The target is an HTH araC/xylS-type domain-containing protein from an unclassified Prevotella, possibly just one domain of it: MMTSTLQIQMDNARTFIHHNYQRMPSLHRLALLVGTNECTLKRCFKQSFGTTVFGYLFNLRMEMAVQLLCNTDEPVSTIGYHLGYEHQSHFCTAFKRKYGVSPSLFRDQQNKAVASA

Our starting design is a 75-residue minibinder: NSLPEKLKAKLESTMKELGKLSKEDALIVIEGFYIPVFELQEKVKKSGSNDEEAKKIIDEMLDILDDNYLKVMQQ

Predicted starting complex, target first:
């Protein structure tokens, strides 16, 4: 059973992730920033949002990757770096596993789909 | 065994072998497991079934993934 204070803290943690997905602090630091401890953060975040902190971060980074690929001309390496991946190969592998195609091919397919609409 | 039980078993055996990988390769492997776990979670949600056992196994897999992510990040 979550108190209203815990609900606010979890909402703040989610908001922090949305504004800081490039350079996430440790779970310990995030917990302190929202006014709780790491154990409580891990348990209550999953209770509130249906996934763990790092699961949430992974999904958010992949969603942002799609937005950047479709809405900017940024190179794939730059997109990976801006999302917090140290290496382009890591970003490209994660993206391909999630979406079935490389970031560059995804962009090419999306550009063709928009042009045909 | 159900699909959630089979996926969890594969996840657990793979996590035991992470120490043989570089930090970057271990992160790639861990991230690779989030994808089928999330797909299974969405399938359970869309089915409308109240399959509490499947939900529990999915939650356990997410915890295992986060715990291993933290462990690898601290290397």
């Amino acid at each position: 059973m979550m108190t209203s204070t815990l609900q606010i803290q979890m909402d703040n943690a989610r908001t922090f992730i949305h504004h800081n997905y490039q350079r996430m602090p440790s779970l310990h630091r995030l917990a302190l920033l929202v006014g709780t401890n790491e154990c409580t953060l891990k348990r209550c975040f999953k209770q509130s949002f249906g996934t763990t902190v790092f699961g949430y971060l992974f999904n958010l980074r992949m969603e942002m990757a799609v937005q950047l690929l479709c809405n900017t001309d940024e190179p794939v390496s730059t997109i990976g770096y801006h999302l917090g991946y140290e290496h382009q190969s890591h970003f490209c592998t994660a993206f391909k596993r999630k979406y079935g195609v490389s970031p560059s091919l995804f962009r090419d397919q999306q550009n063709k789909a928009v042009a045909s609409a | 065994n159900s699909l959630p039980e089979k996926l969890k078993a594969k996840l657990e055996s793979t996590m035991k072998e992470l120490g043989k990988l570089s930090k970057e390769d271990a992160l790639i492997v861990i991230e690779g497991f989030y994808i089928p776990v999330f797909e299974l979670q969405e399938k359970v949600k869309k089915s409308g079934s109240n399959d509490e056992e499947a939900k529990k196994i999915i939650d356990e897999m997410l915890d295992i993934l986060d715990d291993n992510y933290l462990k690898v990040m601290q290397q």

The site has two neighboring parts. One is the target helix running from Val53 through Phe54, Gly55 and Phe58, with the Gly50 to Thr52 loop leading into it and Lys42 and Lys46 nearby. The other centers on the target's His90, along with His87, Arg97 and Lys98. The binder's second helix spans both parts, while its third helix addresses the first. Every structure and every effect on binding here is computed, and none is measured.

We begin with p.Asp66Leu, which in terms of predicted binding is a large setback from the starting design. The binder's Asp66, on the third helix, hydrogen bonds to the target's Thr52 and to the backbone of Val53 and Phe54. Backbone NH groups at the start of a helix lack partners within it, and a carboxylate suits them well. Leucine cannot accept those bonds, which probably explains why the variant finds no reliable pose.

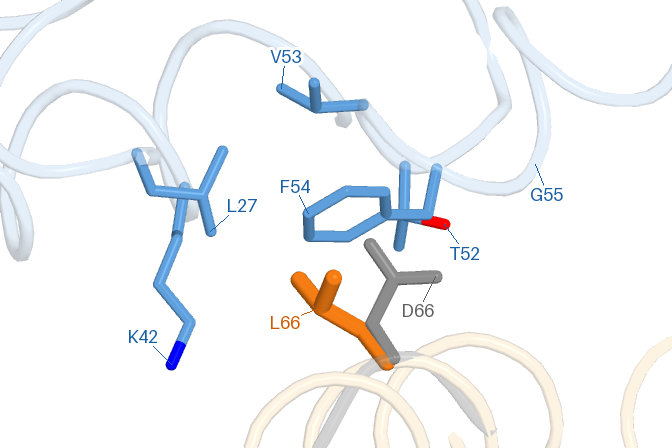
Here p.Asp66Leu is laid onto the earlier pose near target Thr52, Val53 and Phe54, with the old side chain gray, the new one orange and target residues blue. In every panel, a dashed line is a polar contact in that particular model; the text goes by what most predictions agree on, which may be fewer bonds.

Together, p.Glu31Phe and p.Asp59Ala make predicted binding much weaker. The binder's Glu31, on the second helix, rests against the target's Phe58 and hydrogen bonds to His90, while binder Asp59, on the third, makes a backbone hydrogen bond to target Lys46. The variant cannot be placed with confidence. Losing the bond to His90 is a plausible cause, but either substitution could be responsible.

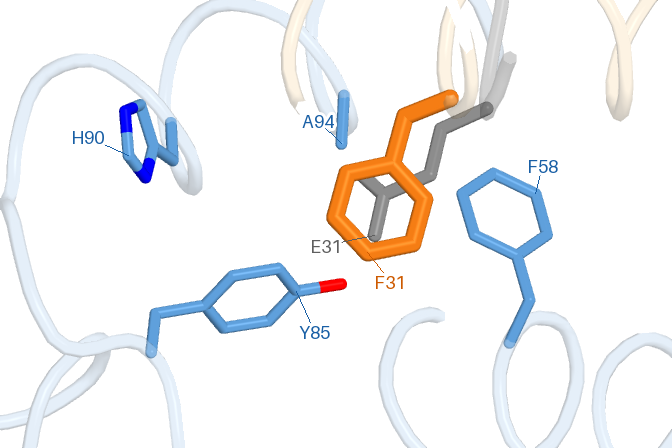
The p.Glu31Phe substitution is shown with target Phe58, Tyr85, His90 and Ala94.

The pairing of p.Glu24Tyr with p.Asp63Ser seems to hurt computed binding. Binder Glu24 lies against the target's His87 and His90, and binder Asp63 forms a salt bridge with target Lys46. Serine gives up that charge and tyrosine adds bulk beside the histidines. With no dependable pose, we cannot say which matters more.

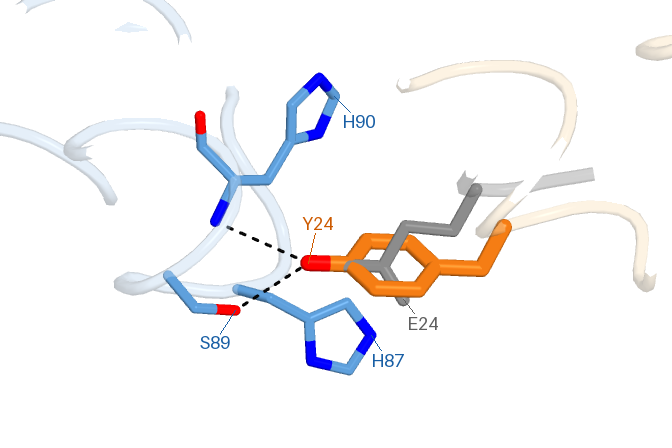
This view shows p.Glu24Tyr beside target His87, Ser89 and His90.

Next come p.Ile35Phe and p.Asp63Gly, which leave predicted binding worse than in the running best. The binder's Ile35, on the second helix, nestles against the target's Phe58, Arg97 and Lys98, where a ring may be too large. Glycine at 63 removes the salt bridge to Lys46 and tends to loosen a helix. The pose is again uncertain.

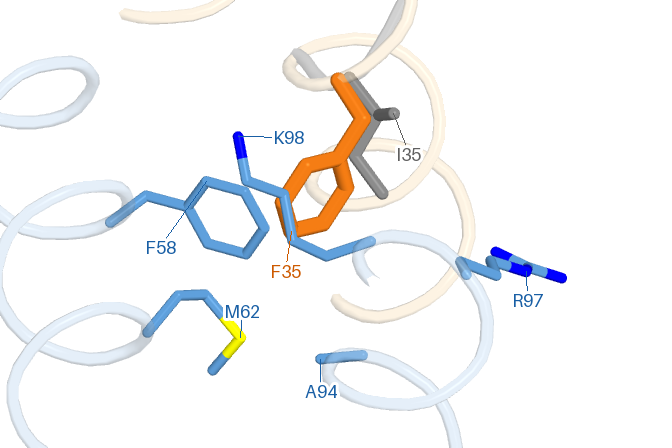
Laid onto the earlier pose, p.Ile35Phe appears among target Phe58, Ala94, Arg97 and Lys98.

On its own, p.Asp66Met makes predicted binding weaker, though the drop is smaller than with leucine. No convincing pose emerges. Methionine is flexible, but it is a poor substitute for a carboxylate at the target's Thr52 and the adjoining backbone, so a nonpolar chain appears not to be enough here.

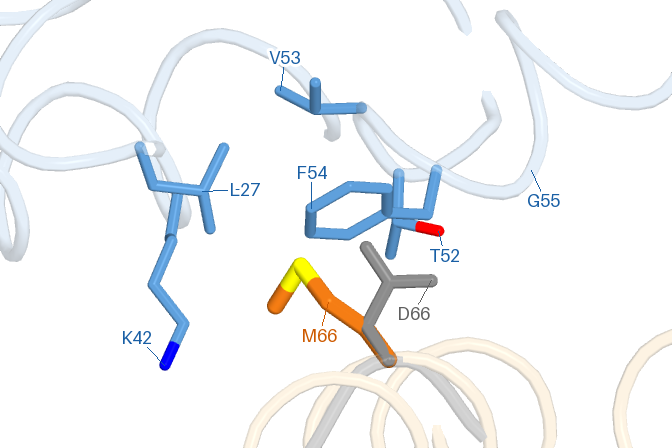
The p.Asp66Met variant is overlaid on the earlier pose near target Thr52, Val53 and Phe54.

The combination of p.Tyr69Phe and p.Leu70Ile seems not to matter for modelled binding. On the binder's third helix, Phe69 meets the target's Phe54 just as the tyrosine does, and Ile70 keeps leucine's contacts with target Leu27 and Phe54. Elsewhere, binder Glu24 loses touch with His90 and binder Asp59 loses its backbone bond to Lys46. The tyrosine hydroxyl looks dispensable, but we stay with the starting design.

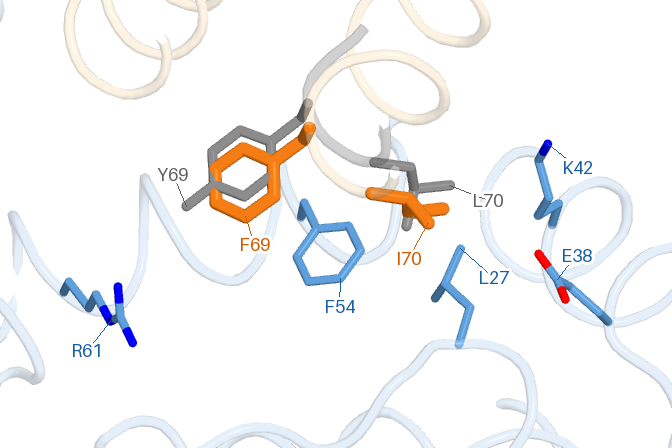
Both p.Leu70Ile and p.Tyr69Phe are drawn with target Leu27, Phe54 and Arg61.

In terms of predicted binding, p.Glu24Leu is neither a gain nor a loss, and it is not kept. Leucine leans on the target's His87 and His90 as glutamate does, although the backbone bond from binder Asp59 drops out. This suggests that position 24 contributes through packing more than charge.

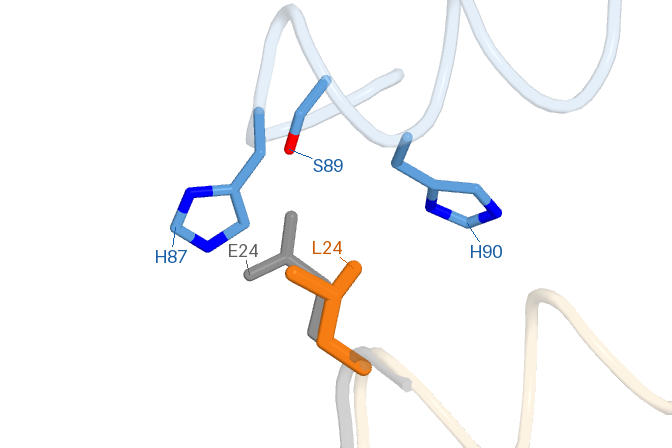
Here p.Glu24Leu is seen with target His87, Ser89 and His90.

Together, p.Leu27Phe and p.Ile35Thr make predicted binding much stronger, and this becomes the running best. The binder's Leu27, on the second helix, touches the target's His90, whereas Phe27 has no consistent partner. Binder Thr35 retains only Lys98 among isoleucine's neighbors. Meanwhile binder Met73 comes to rest on target Phe54, and the Asp59 backbone bond is lost. The binder may be seated slightly differently, but these contacts hardly explain so large a gain, and neither substitution can be credited alone.

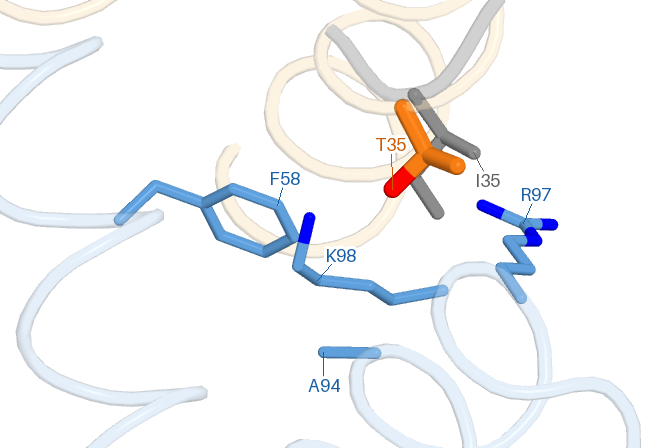
The p.Ile35Thr substitution is shown with target Phe58, Ala94, Arg97 and Lys98.

Applied to that design, p.Asp63Trp with p.Asp66Met seems to hurt predicted binding badly. The binder gives up both its salt bridge to the target's Lys46 and its hydrogen bonds at Thr52, Val53 and Phe54, and no reliable pose remains. Methionine at 66 is already unfavorable alone, so tryptophan's share is unclear.

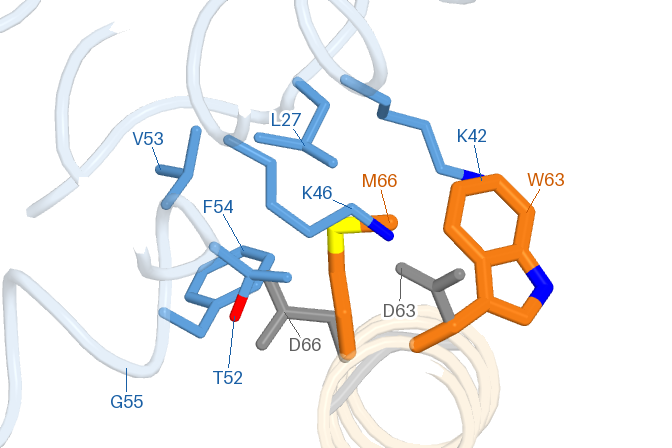
Overlaid on the earlier pose, p.Asp66Met and p.Asp63Trp appear with target Lys46, Thr52, Val53 and Phe54.

For computed binding, p.Leu70Ala is an improvement over the running best, and we carry it forward. The binder's Leu70 presses on the target's Leu27, while alanine only grazes that residue and Phe54. On the other helix, binder Phe27 now reaches target His90. Since isoleucine at 70 brings no gain in its earlier pairing, the benefit may come from shedding bulk and letting the helices settle.

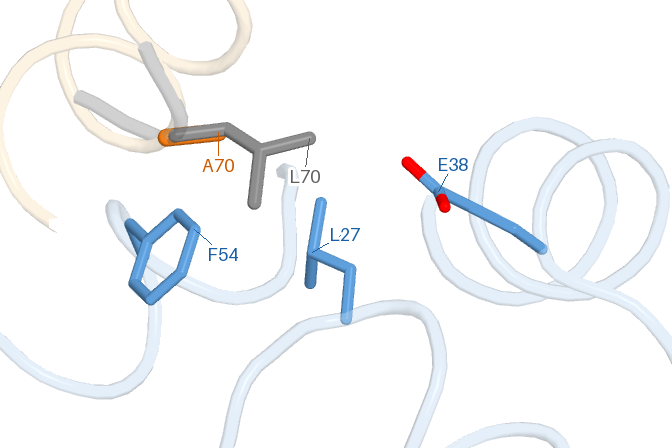
This view shows p.Leu70Ala beside target Leu27, Glu38 and Phe54.

The next step, p.Asp59Ser, makes predicted binding stronger and is also kept. In the running best, binder Asp59 lies against the target's Lys46 and forms a salt bridge with it. Serine instead hydrogen bonds to that lysine through both side chain and backbone, while binder Ile28 loses a contact with target Thr93. With binder Asp63 still supplying a negative charge, a small polar residue may simply fit better here.

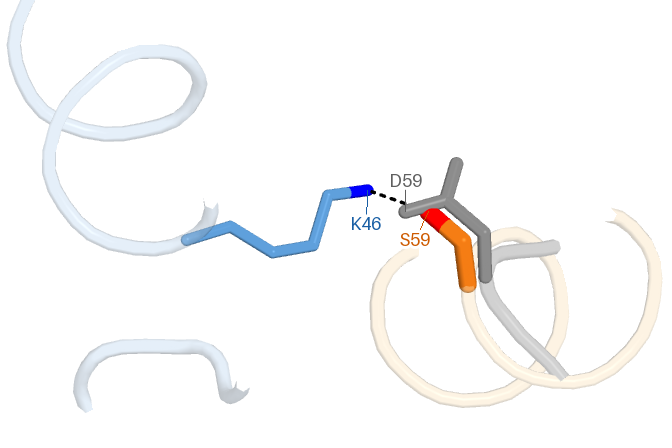
The p.Asp59Ser substitution is drawn with target Lys46.

Then p.Asp66Tyr seems to hurt modelled binding severely. By now the binder's Asp66 hydrogen bonds to the target's Thr52 and to the backbone of Val53, Phe54 and Gly55. Tyrosine has a hydroxyl, but it sits at the far end of a large, uncharged ring, and presumably cannot take up those bonds. The variant has no trustworthy pose.

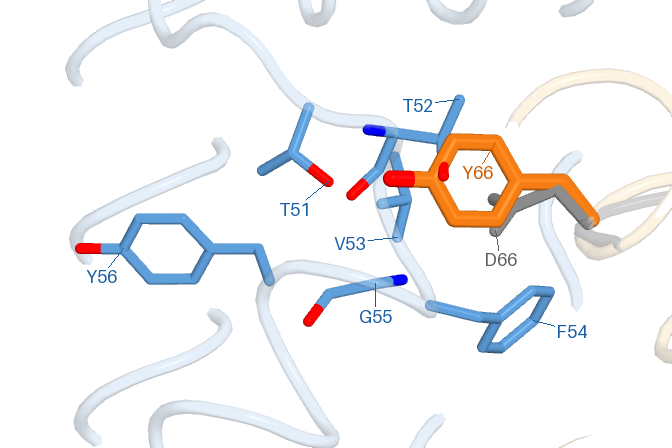
Here p.Asp66Tyr is laid onto the earlier pose by target Thr52, Val53, Phe54 and Gly55.

In terms of predicted binding, p.Asp66Glu with p.Asp67Glu is an improvement, and the pair joins the running best. Binder Glu66 keeps the hydrogen bonds to the target's Thr52 and the Val53 and Phe54 backbone. It gives up the one to Gly55, but its longer chain adds packing against target Leu27 and Val53. Binder Glu67 loses aspartate's salt bridge to target Lys42, and binder Leu62 gains contact with Lys46. A retained carboxylate with more packing is an appealing explanation, though the two substitutions are not tested separately.

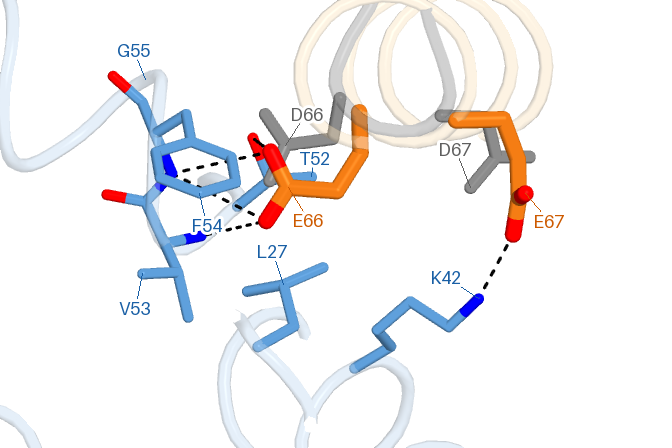
Both p.Asp66Glu and p.Asp67Glu are shown with target Leu27, Lys42, Thr52, Val53 and Phe54.

Together, p.Glu66Arg and p.Ala70Ile make predicted binding far weaker. The binder adopts a different pose, in which Arg66 lies against the target's His19, away from the original site, and Ile70 has no steady partner in place of alanine's light contacts. A positive hydrogen-bond donor is a poor match for backbone NH groups, so arginine is the likelier cause, although the added bulk at 70 may contribute.

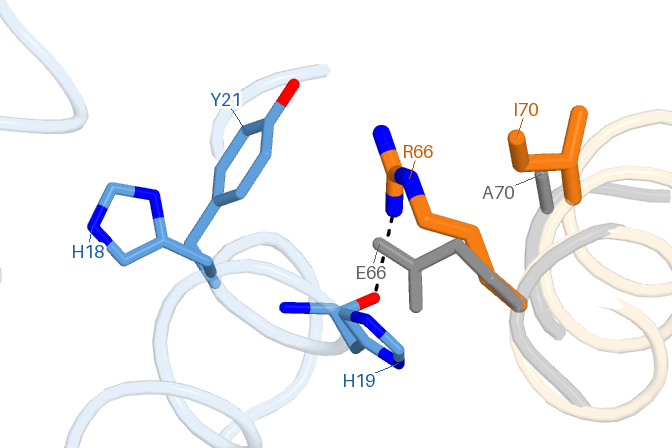
The p.Glu66Arg and p.Ala70Ile variant is shown near target His18, His19 and Tyr21, with the old binder laid onto the new pose.

The pair p.Phe38Tyr and p.Tyr69Asn seems to hurt computed binding greatly. Binder Phe38, on the second helix, fits against the target's Thr51, Gly55 and Asn59, where an added hydroxyl may have no room. Asparagine at 69 removes the ring that covers target Phe54, a ring that phenylalanine preserves in the earlier step. Either could account for the lack of a confident placement.

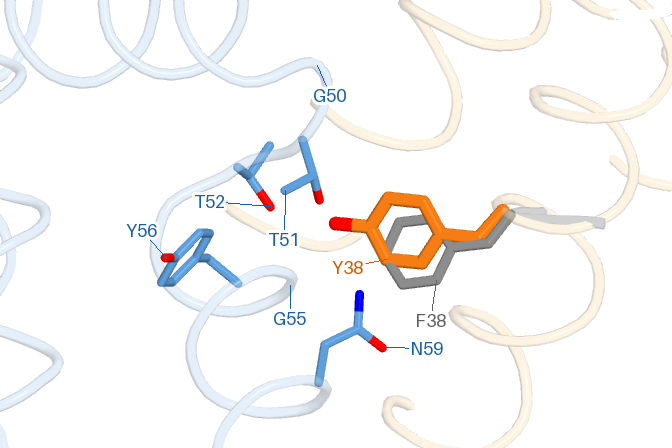
Overlaid on the earlier pose, p.Phe38Tyr appears with target Thr51, Gly55 and Asn59.

For predicted binding, p.Tyr34Val with p.Glu66His is a large step backward from the running best. Binder Tyr34 spreads across the target's Phe54, Gly55 and Phe58, a surface that valine is probably too short to cover. Histidine at 66 takes away the carboxylate facing Thr52 and the adjoining backbone. No clear pose results, and the two effects cannot be separated.

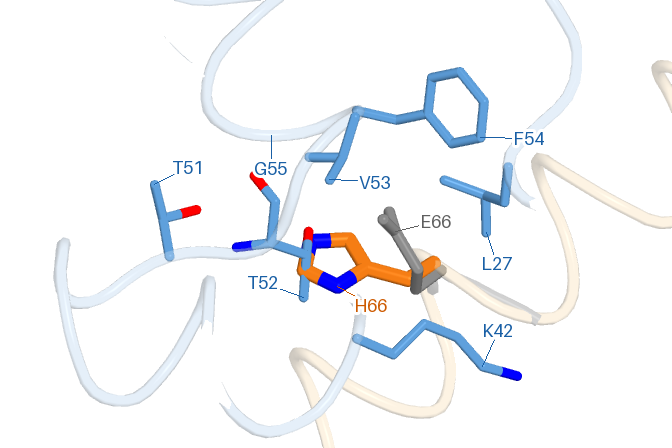
Here p.Glu66His is laid onto the earlier pose near target Leu27, Thr52, Val53 and Phe54.

Together, p.Phe27Tyr and p.Glu67Gln make predicted binding essentially no different, and they are not kept. Binder Tyr27 sits more firmly on the target's His90, which phenylalanine only brushes. At binder position 67, neither glutamate nor glutamine has a lasting target contact, so the charge there appears to matter little.

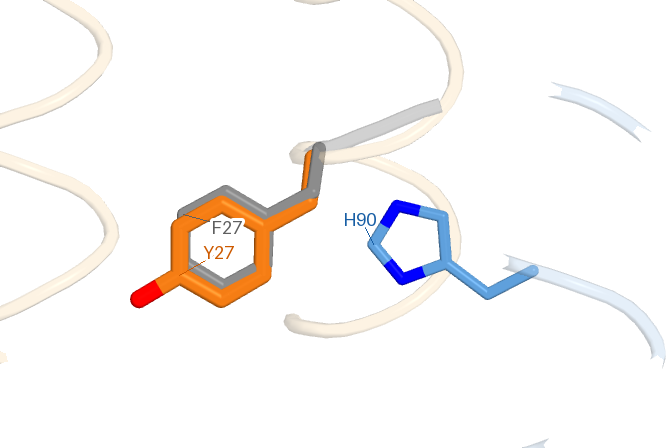
This view shows p.Phe27Tyr beside target His90.

The best design overall therefore carries p.Leu27Phe, p.Ile35Thr, p.Asp59Ser, p.Asp66Glu, p.Asp67Glu and p.Leu70Ala. It is predicted to bind far better than the starting design, and its modelled interface is confident.

Its sequence is: NSLPEKLKAKLESTMKELGKLSKEDAFIVIEGFYTPVFELQEKVKKSGSNDEEAKKIISEMLDILEENYAKVMQQ

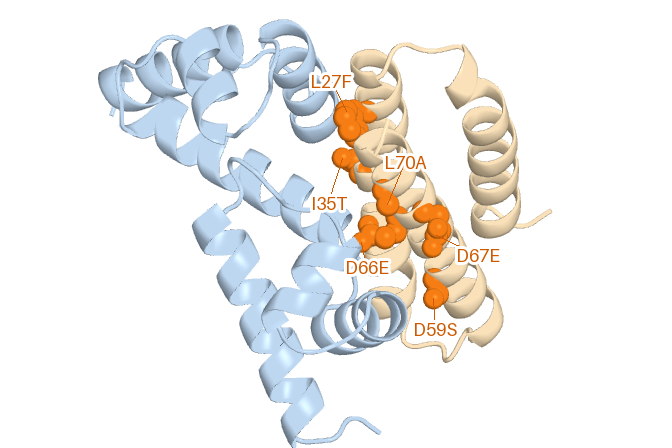
The whole final complex has the target in pale blue and the binder in pale orange, with side chains that differ from the start as orange spheres.

So what does this target want from a binder? Above all, the predictions favor a carboxylate at binder position 66, facing the target's Thr52 and the backbone of Val53 and Phe54. Aspartate and glutamate both serve, while every variant with a nonpolar, aromatic or basic residue there fares worse.

Around that anchor, the predictions favor aromatic rings at binder positions 34, 38 and 69 to cover the target helix from Phe54 to Asn59, with binder Met73 also on Phe54. They favor binder Glu31 bonded to the target's His90, and binder Asp63 and a small polar Ser59 at target Lys46. The case for keeping 31, 34, 38, 63 and 69 is less direct, since each is changed only in pairs.

Alanine is preferred to leucine at binder position 70, and the best design has threonine at 35, while positions 24, 27 and 67 tolerate some variety. What the predictions discourage is replacing the binder's polar anchors with bulky side chains or stripping away its aromatic cover.